Biochemist: The target is a TfoX N-terminal domain-containing protein from Hyphomicrobiales: MKSNETMDHLAERVRMLVGEHPGITEKYMFGGLTFLLNGHILVGCKKDGQILISVGKENAPAAAARSGATAMVHNNREMTGFFWIDPDAIEDDDDLASWVDFAFKAVGAKPSKEARPARKAPAKKTAAKTAPARKRTPS

The starting nanobody is: EVQLVESGGGLVQPGGSLTLSCAASGFDFESSNMAWYRQAPGKKRELVAFIMTTGRTNYMDSVKGRFTISRDNAKNSVYLQMNSLRAEDTAVYYCAAFNFKKKTFSWGQGTLVTVSS

The predicted pose of the binder on its target:
Amino acid sequence: MKSNETMDHLAERVRMLVGEHPGITEKYMFGGLTFLLNGHILVGCKKDGQILISVGKENAPAAAARSGATAMVHNNREMTGFFWIDPDAIEDDDDLASWVDFAFKAVGAKPSKEARPARKAPAKKTAAKTAPARKRTPS
Amino acid sequence: EVQLVESGGGLVQPGGSLTLSCAASGFDFESSNMAWYRQAPGKKRELVAFIMTTGRTNYMDSVKGRFTISRDNAKNSVYLQMNSLRAEDTAVYYCAAFNFKKKTFSWGQGTLVTVSS
């Protein structure tokens, strides 16, 4: 069943597994709720109960060998290292945990994409010294 | 040896209340997320509620406002207060712990809750 309730419940199951790890963020993207680890896609939760999992190019053969995994295809091209996991394959929470762990190990080895916390660019630019000085100068 | 022992199940009328308890031993309880799952006859096991190491809680939509999960780290115990029980809440309830280092679950044996008039 495709629904926000299905997606939200799946996301709660994933939250149980990732905990409050400081590198985890959540974003709505690709039509679902996606967990990122240090800025890299970790797990995407979809309204139809599928997850999108990131395992990286090196681990793609191991992921493809596991039951319920289908390589992600976009515009007739395989997105190497990304897999759709059928809802039936993650119905058991032990199986979901196994997939999430696979992604954690693969994605956790990558350099962080996260920008530094609290980028300071807007605090100064919105308050006093905006670039469009031409409009401000006559004032 | 990891042990999770549930208790407090039983037969209750619709609208009634029960408190489930789970006594945990054999692992670092304070460092684990703890959860209650349930499995109704002919259905798959589903997450009902969980409580993080920080005390933050989450609930499935159908139990929000009726069920409350809590933990007592001094007693290595987790609880599920179930109020306004409905026939649809009839299930075997399982305590679960998730080990963040091994990325594996430990499961209790379950306690049966029957909601029937």

Structural biologist: Every structure and binding outcome here is predicted rather than measured.

Biochemist: The first trial is F100L, numbering sequentially along each chain. In the binder's CDR3, Phe100 rests against the target's Gly19. Is the replacement harmful or helpful to the complex?

Structural biologist: Helpful, by prediction, so this becomes the parent, the design we build on. Leu100 only grazes the target from Met16 to Gly19, while the binder's Met52 gains contact with Gly19. A smaller side chain may let its neighbours settle closer.

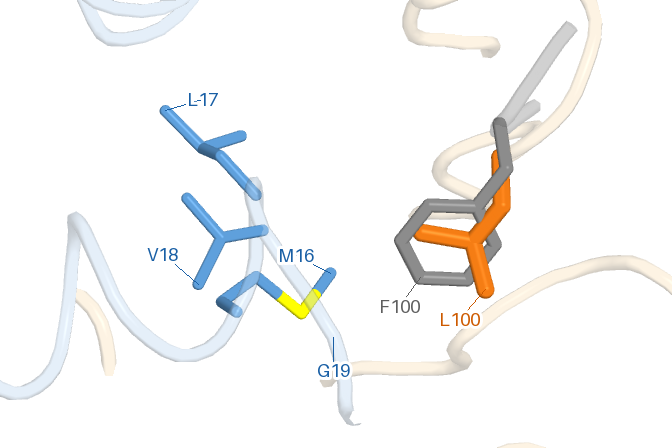
F100L is shown beside target Met16, Leu17, Val18 and Gly19, with the old side chain gray, the new one orange and target residues blue. The close-ups each come from a single predicted structure, whose polar contacts are dashed; the text counts only contacts that most of the models share.

Biochemist: Does L100I, changing that lightly touching leucine, reduce affinity for the target?

Structural biologist: Yes, predicted affinity decreases, so Leu100 stays. Ile100 has no lasting target contact, and the target's Met16 loses the binder's Ala35 while gaining Phe98 and Phe105. Isoleucine branches nearer the backbone, which may shift the loop unfavorably.

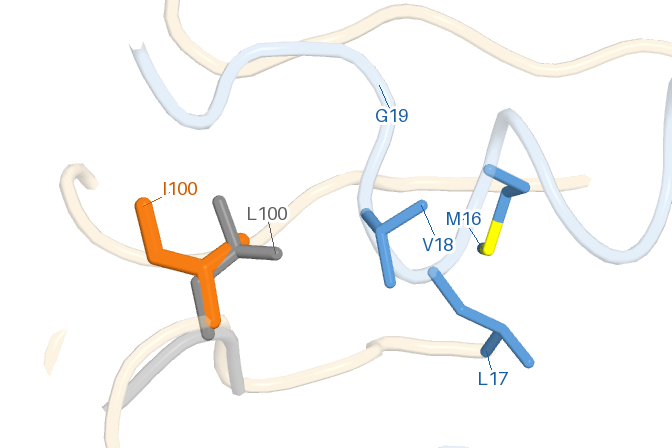
L100I is shown with target Met16, Leu17, Val18 and Gly19.

Biochemist: Arg56 in CDR2 forms a salt bridge with the target's Glu20 but lies near its positive Arg15. Would you expect R56T to loosen the binder's hold?

Structural biologist: No, the modelled hold is about the same, and the parent stays. Thr56 hydrogen-bonds to Glu20, and the binder's Tyr37 gains a hydrogen bond to target Asp93. Those bonds and reduced repulsion may offset the lost salt bridge.

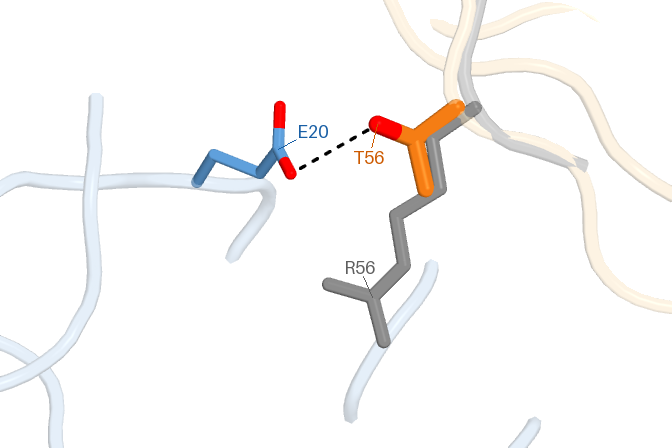
R56T is shown with target Glu20.

Biochemist: Phe105 in CDR3 lies against the target's Leu17, Asp93, Asp94 and Ala97. Would F105R tighten or loosen the grip?

Structural biologist: Loosen it greatly, in the prediction, so Phe105 stays. No reliable bound arrangement emerges. The aspartates might seem to invite arginine, but the patch around Leu17 and Ala97 probably needs a nonpolar cover.

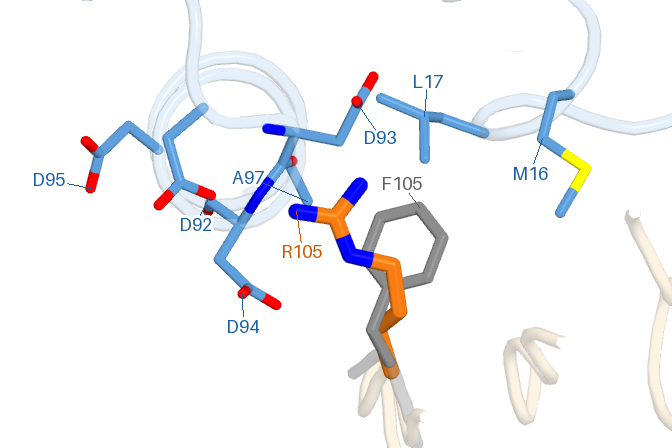
F105R is laid onto the parent's pose, with target Met16, Leu17, Asp92 to Asp95 and Ala97.

Biochemist: Asn58 in CDR2 touches the target's Glu12 and hydrogen-bonds to it. Does N58F harm or help the complex?

Structural biologist: It is predicted to harm it, and is not kept. Phe58 lies against target Glu12 and Arg15, but the hydrogen bond is gone. A nonpolar ring is probably a poor partner for that carboxylate.

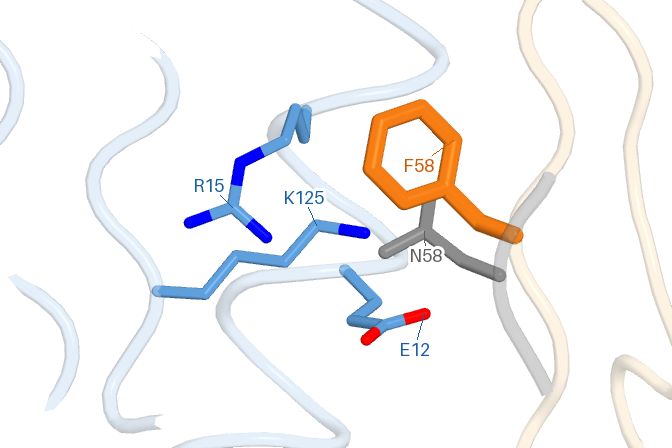
N58F is shown with target Glu12, Arg15 and Lys125.

Biochemist: Phe98 in CDR3 contacts the target's Leu17 and Ala97. Does F98M reduce affinity?

Structural biologist: Yes, computed affinity falls sharply, so Phe98 stays. Met98 keeps Leu17 but loses Ala97. The binder's Leu47 also loses target Arg13, and its Arg56 loses the salt bridge to Glu20. The rigid ring may brace the wider interface in a way flexible methionine cannot.

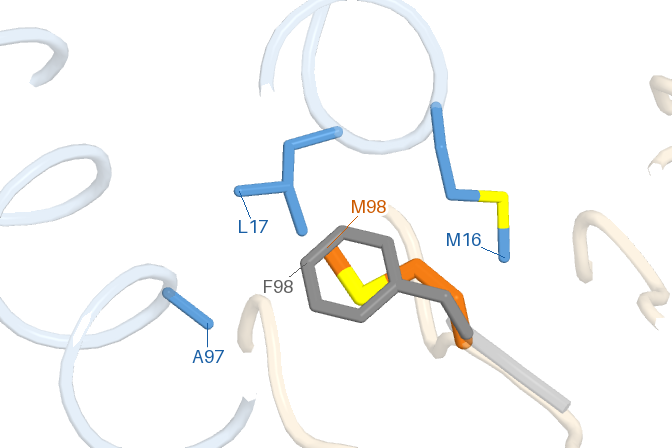
F98M is shown with target Met16, Leu17 and Ala97.

Biochemist: Asn33 in CDR1 sits against the target's Met16 and hydrogen-bonds to its backbone. Would you expect N33Q to loosen the hold?

Structural biologist: Yes, the predicted hold is far looser, and Asn33 stays. The variant cannot be placed with confidence, so its contacts are unknown. A backbone partner has little freedom to move, and glutamine's extra methylene may push the amide out of bonding position.

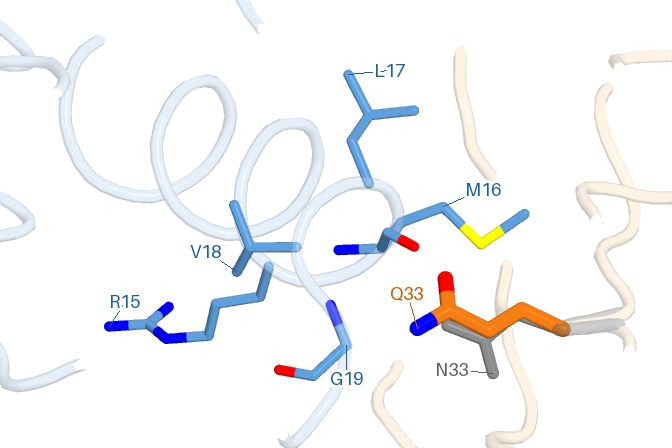
N33Q is laid onto the parent's pose, with target Arg15 through Gly19.

Biochemist: Back to the binder's Asn58 and its hydrogen bond with target Glu12. Would N58R tighten or loosen the grip?

Structural biologist: Tighten it, as modelled, and the new parent carries F100L and N58R. Arg58 forms a salt bridge with Glu12 and lies along both Glu12 and the target's Arg15. It now has Arg15's like charge nearby, while the binder's Arg56 no longer does. Phenylalanine reaches the same residues and fares worse, so charge pairing is the likely benefit.

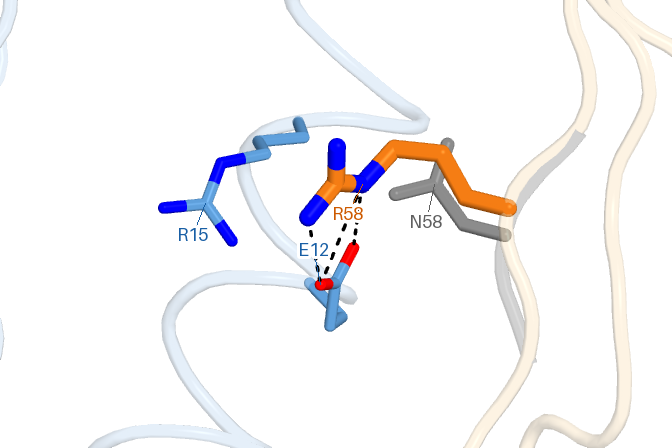
N58R is shown with target Glu12 and Arg15.

Biochemist: Met52 in CDR2 leans on the target's Glu20. Is M52L harmful or helpful?

Structural biologist: Neither; it is predicted to be roughly neutral, and Met52 stays. Leu52 makes the same contact, suggesting that a similarly sized nonpolar side chain serves equally well.

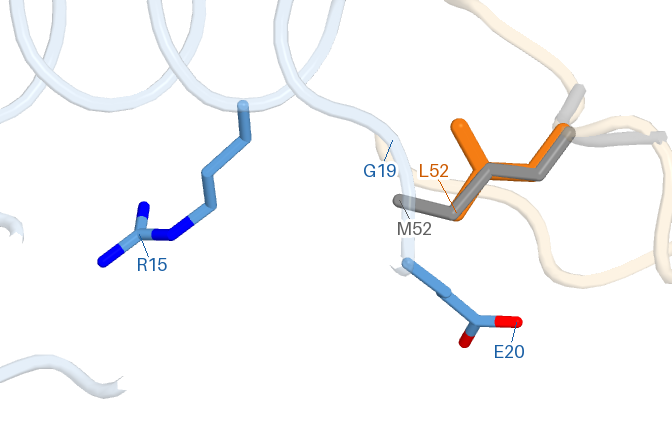
M52L is shown with target Arg15, Gly19 and Glu20.

Biochemist: Ala35 in CDR1 touches the target's Met16. Does A35F reduce affinity?

Structural biologist: Yes, expected affinity drops steeply, so Ala35 stays. There is no dependable model of the complex. Alanine probably leaves room for Met16, and a large ring would occupy that space.

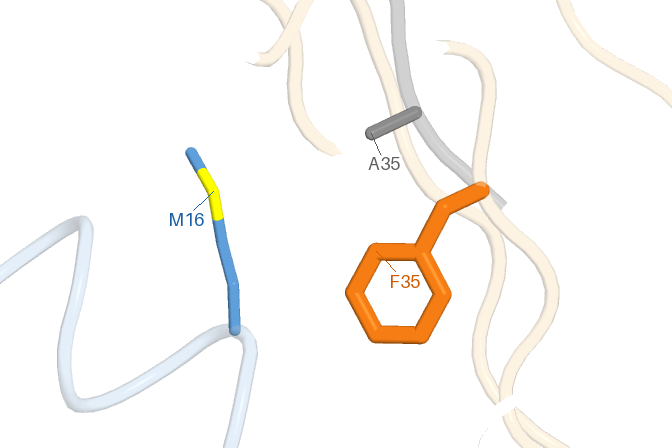
A35F is shown with target Met16.

Biochemist: With Arg58 now present, the binder's Arg56 rests on target Glu20 and still forms its salt bridge. Would you expect R56T to loosen this parent's hold?

Structural biologist: No, the predicted hold is again essentially unchanged, and Arg56 stays. Thr56 hydrogen-bonds to Glu20, so in either background a neutral donor seems sufficient.

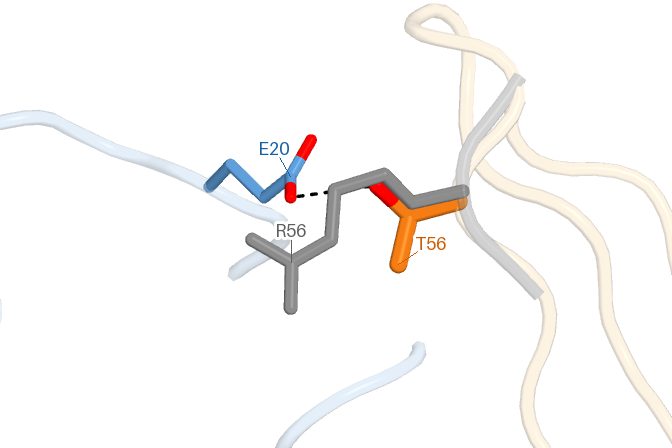
R56T in the Arg58 parent is shown with target Glu20.

Biochemist: Would M52N, replacing the binder's methionine against target Glu20, tighten or loosen the grip?

Structural biologist: Loosen it, by prediction, so the parent stands. Asn52 keeps the contact and even adds a hydrogen bond to Glu20, but the binder's Phe50 and Met60 both lose target Glu12. Since leucine is tolerated, nonpolar bulk here may help seat the surrounding surface.

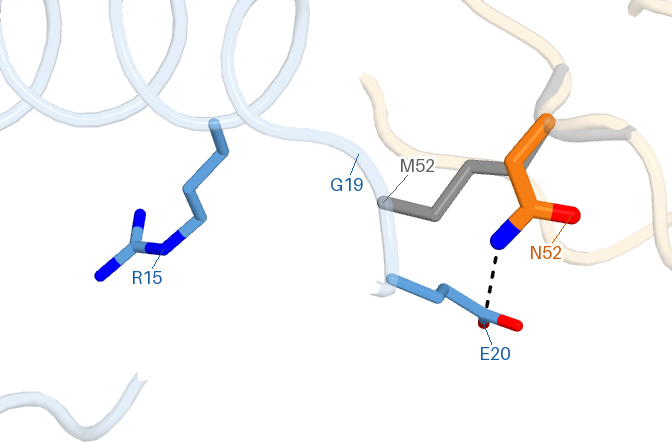
M52N is shown with target Arg15, Gly19 and Glu20.

Biochemist: F105H changes the binder's ring over target Leu17, Asp93, Asp94 and Ala97. Is that harmful or helpful?

Structural biologist: Very harmful in the prediction, and it is dropped. His105 only skims Leu17, Asp94 and Ala97, and the binder's Arg58 no longer rests against target Arg15. Histidine is aromatic, but probably too polar for this patch.

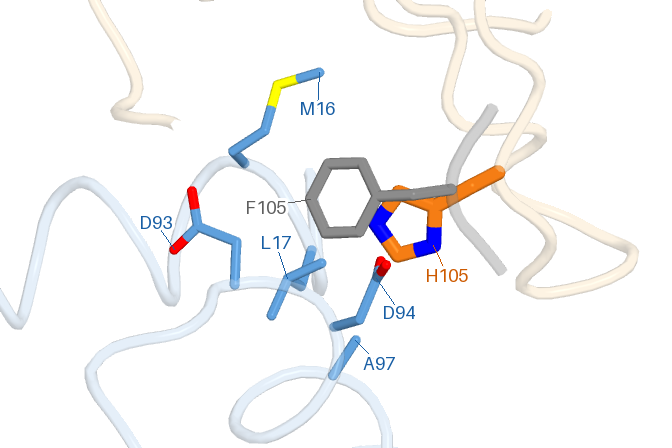
F105H is shown with target Met16, Leu17, Asp93, Asp94 and Ala97.

Biochemist: Does F105L, removing the ring from that same patch, reduce affinity?

Structural biologist: No, predicted affinity seems steady, though the parent keeps Phe105. Leu105 retains only target Asp93, and other contacts shuffle. The target's Met16 gains the binder's Tyr37 and Phe98 but loses packing with Asn33. Phe98 leaves target Ala97, and the binder's Trp107 shifts its packing from Asp93 to Asp94. Set beside arginine and histidine, this suggests that hydrophobicity matters more than aromaticity here.

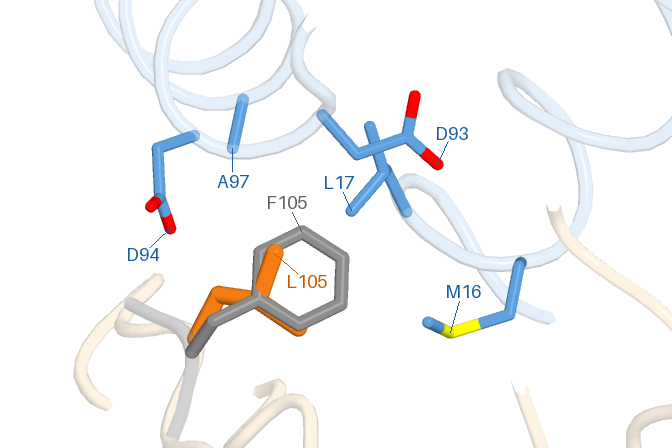
F105L is shown with target Met16, Leu17, Asp93, Asp94 and Ala97.

Biochemist: Met34 in CDR1 just brushes the target's Met16. Would you expect M34I to loosen the hold?

Structural biologist: No, the computed hold is much the same, and Met34 stays. Ile34 is equally marginal, although the binder's Trp107 loses target Asp93. This side chain probably points into the nanobody's core.

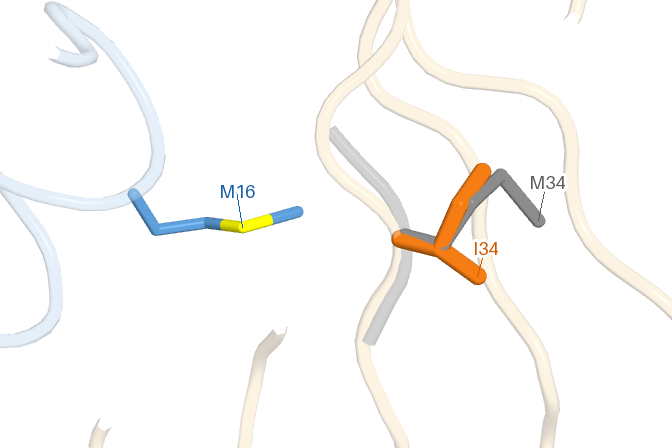
M34I is shown with target Met16.

Biochemist: The binder's Phe98 spans target Leu17 and Ala97. Would F98I tighten or loosen the grip?

Structural biologist: Loosen it severely, according to the prediction, so Phe98 stays. No trustworthy placement is found. With methionine also faring badly, hydrophobicity alone seems insufficient, and the ring's reach and flat shape probably matter.

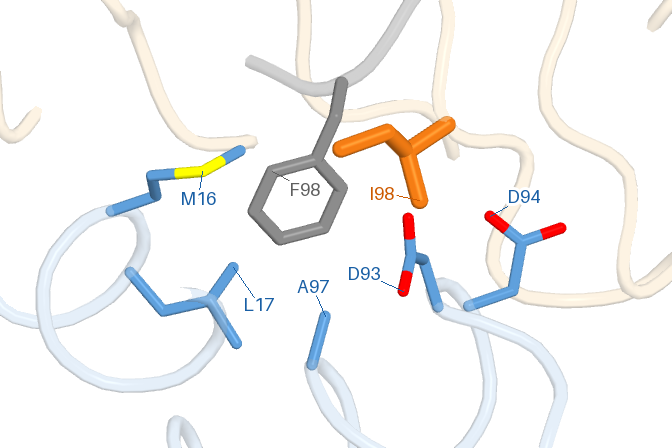
F98I is shown with target Met16, Leu17, Asp93, Asp94 and Ala97.

Biochemist: Which design comes out best overall?

Structural biologist: The one carrying F100L and N58R, which is predicted to bind far better than the start and has a confidently modelled interface: EVQLVESGGGLVQPGGSLTLSCAASGFDFESSNMAWYRQAPGKKRELVAFIMTTGRTRYMDSVKGRFTISRDNAKNSVYLQMNSLRAEDTAVYYCAAFNLKKKTFSWGQGTLVTVSS

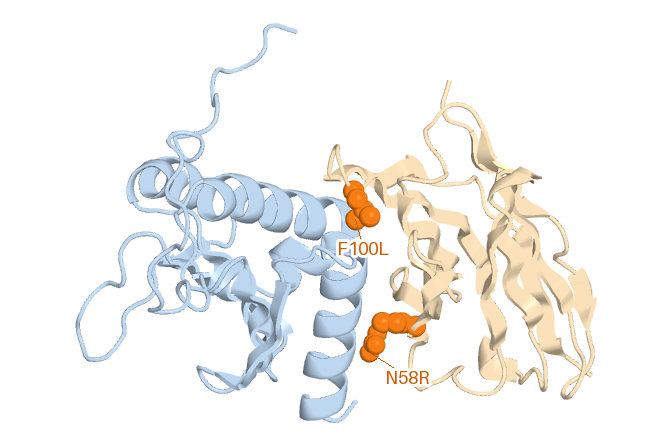
The final complex is shown with the target pale blue, the binder pale orange and the side chains from F100L and N58R as orange spheres.

Biochemist: So what does this target want from a binder?

Structural biologist: The predictions favor a close fit around its Met16, Leu17 and Ala97. On the binder, that means a short amide at 33 to meet the Met16 backbone, a small residue at 35, phenylalanine at 98, and phenylalanine or leucine at 105. At 100, leucine is preferred to both phenylalanine and isoleucine.

Around that center, they favor polar partners for the target's glutamates: arginine at binder position 58 for Glu12, and arginine or threonine at 56 for Glu20, with nonpolar methionine or leucine alongside at 52. The binder's Phe50, Thr54 and Trp107 also make modelled contacts, but no trial tests them.

The predictions argue most strongly against lengthening 33, crowding 35, removing the ring at 98, or putting a polar or charged side chain at 105. Phenylalanine at 58 and asparagine at 52 are also disfavored, though each makes a new contact.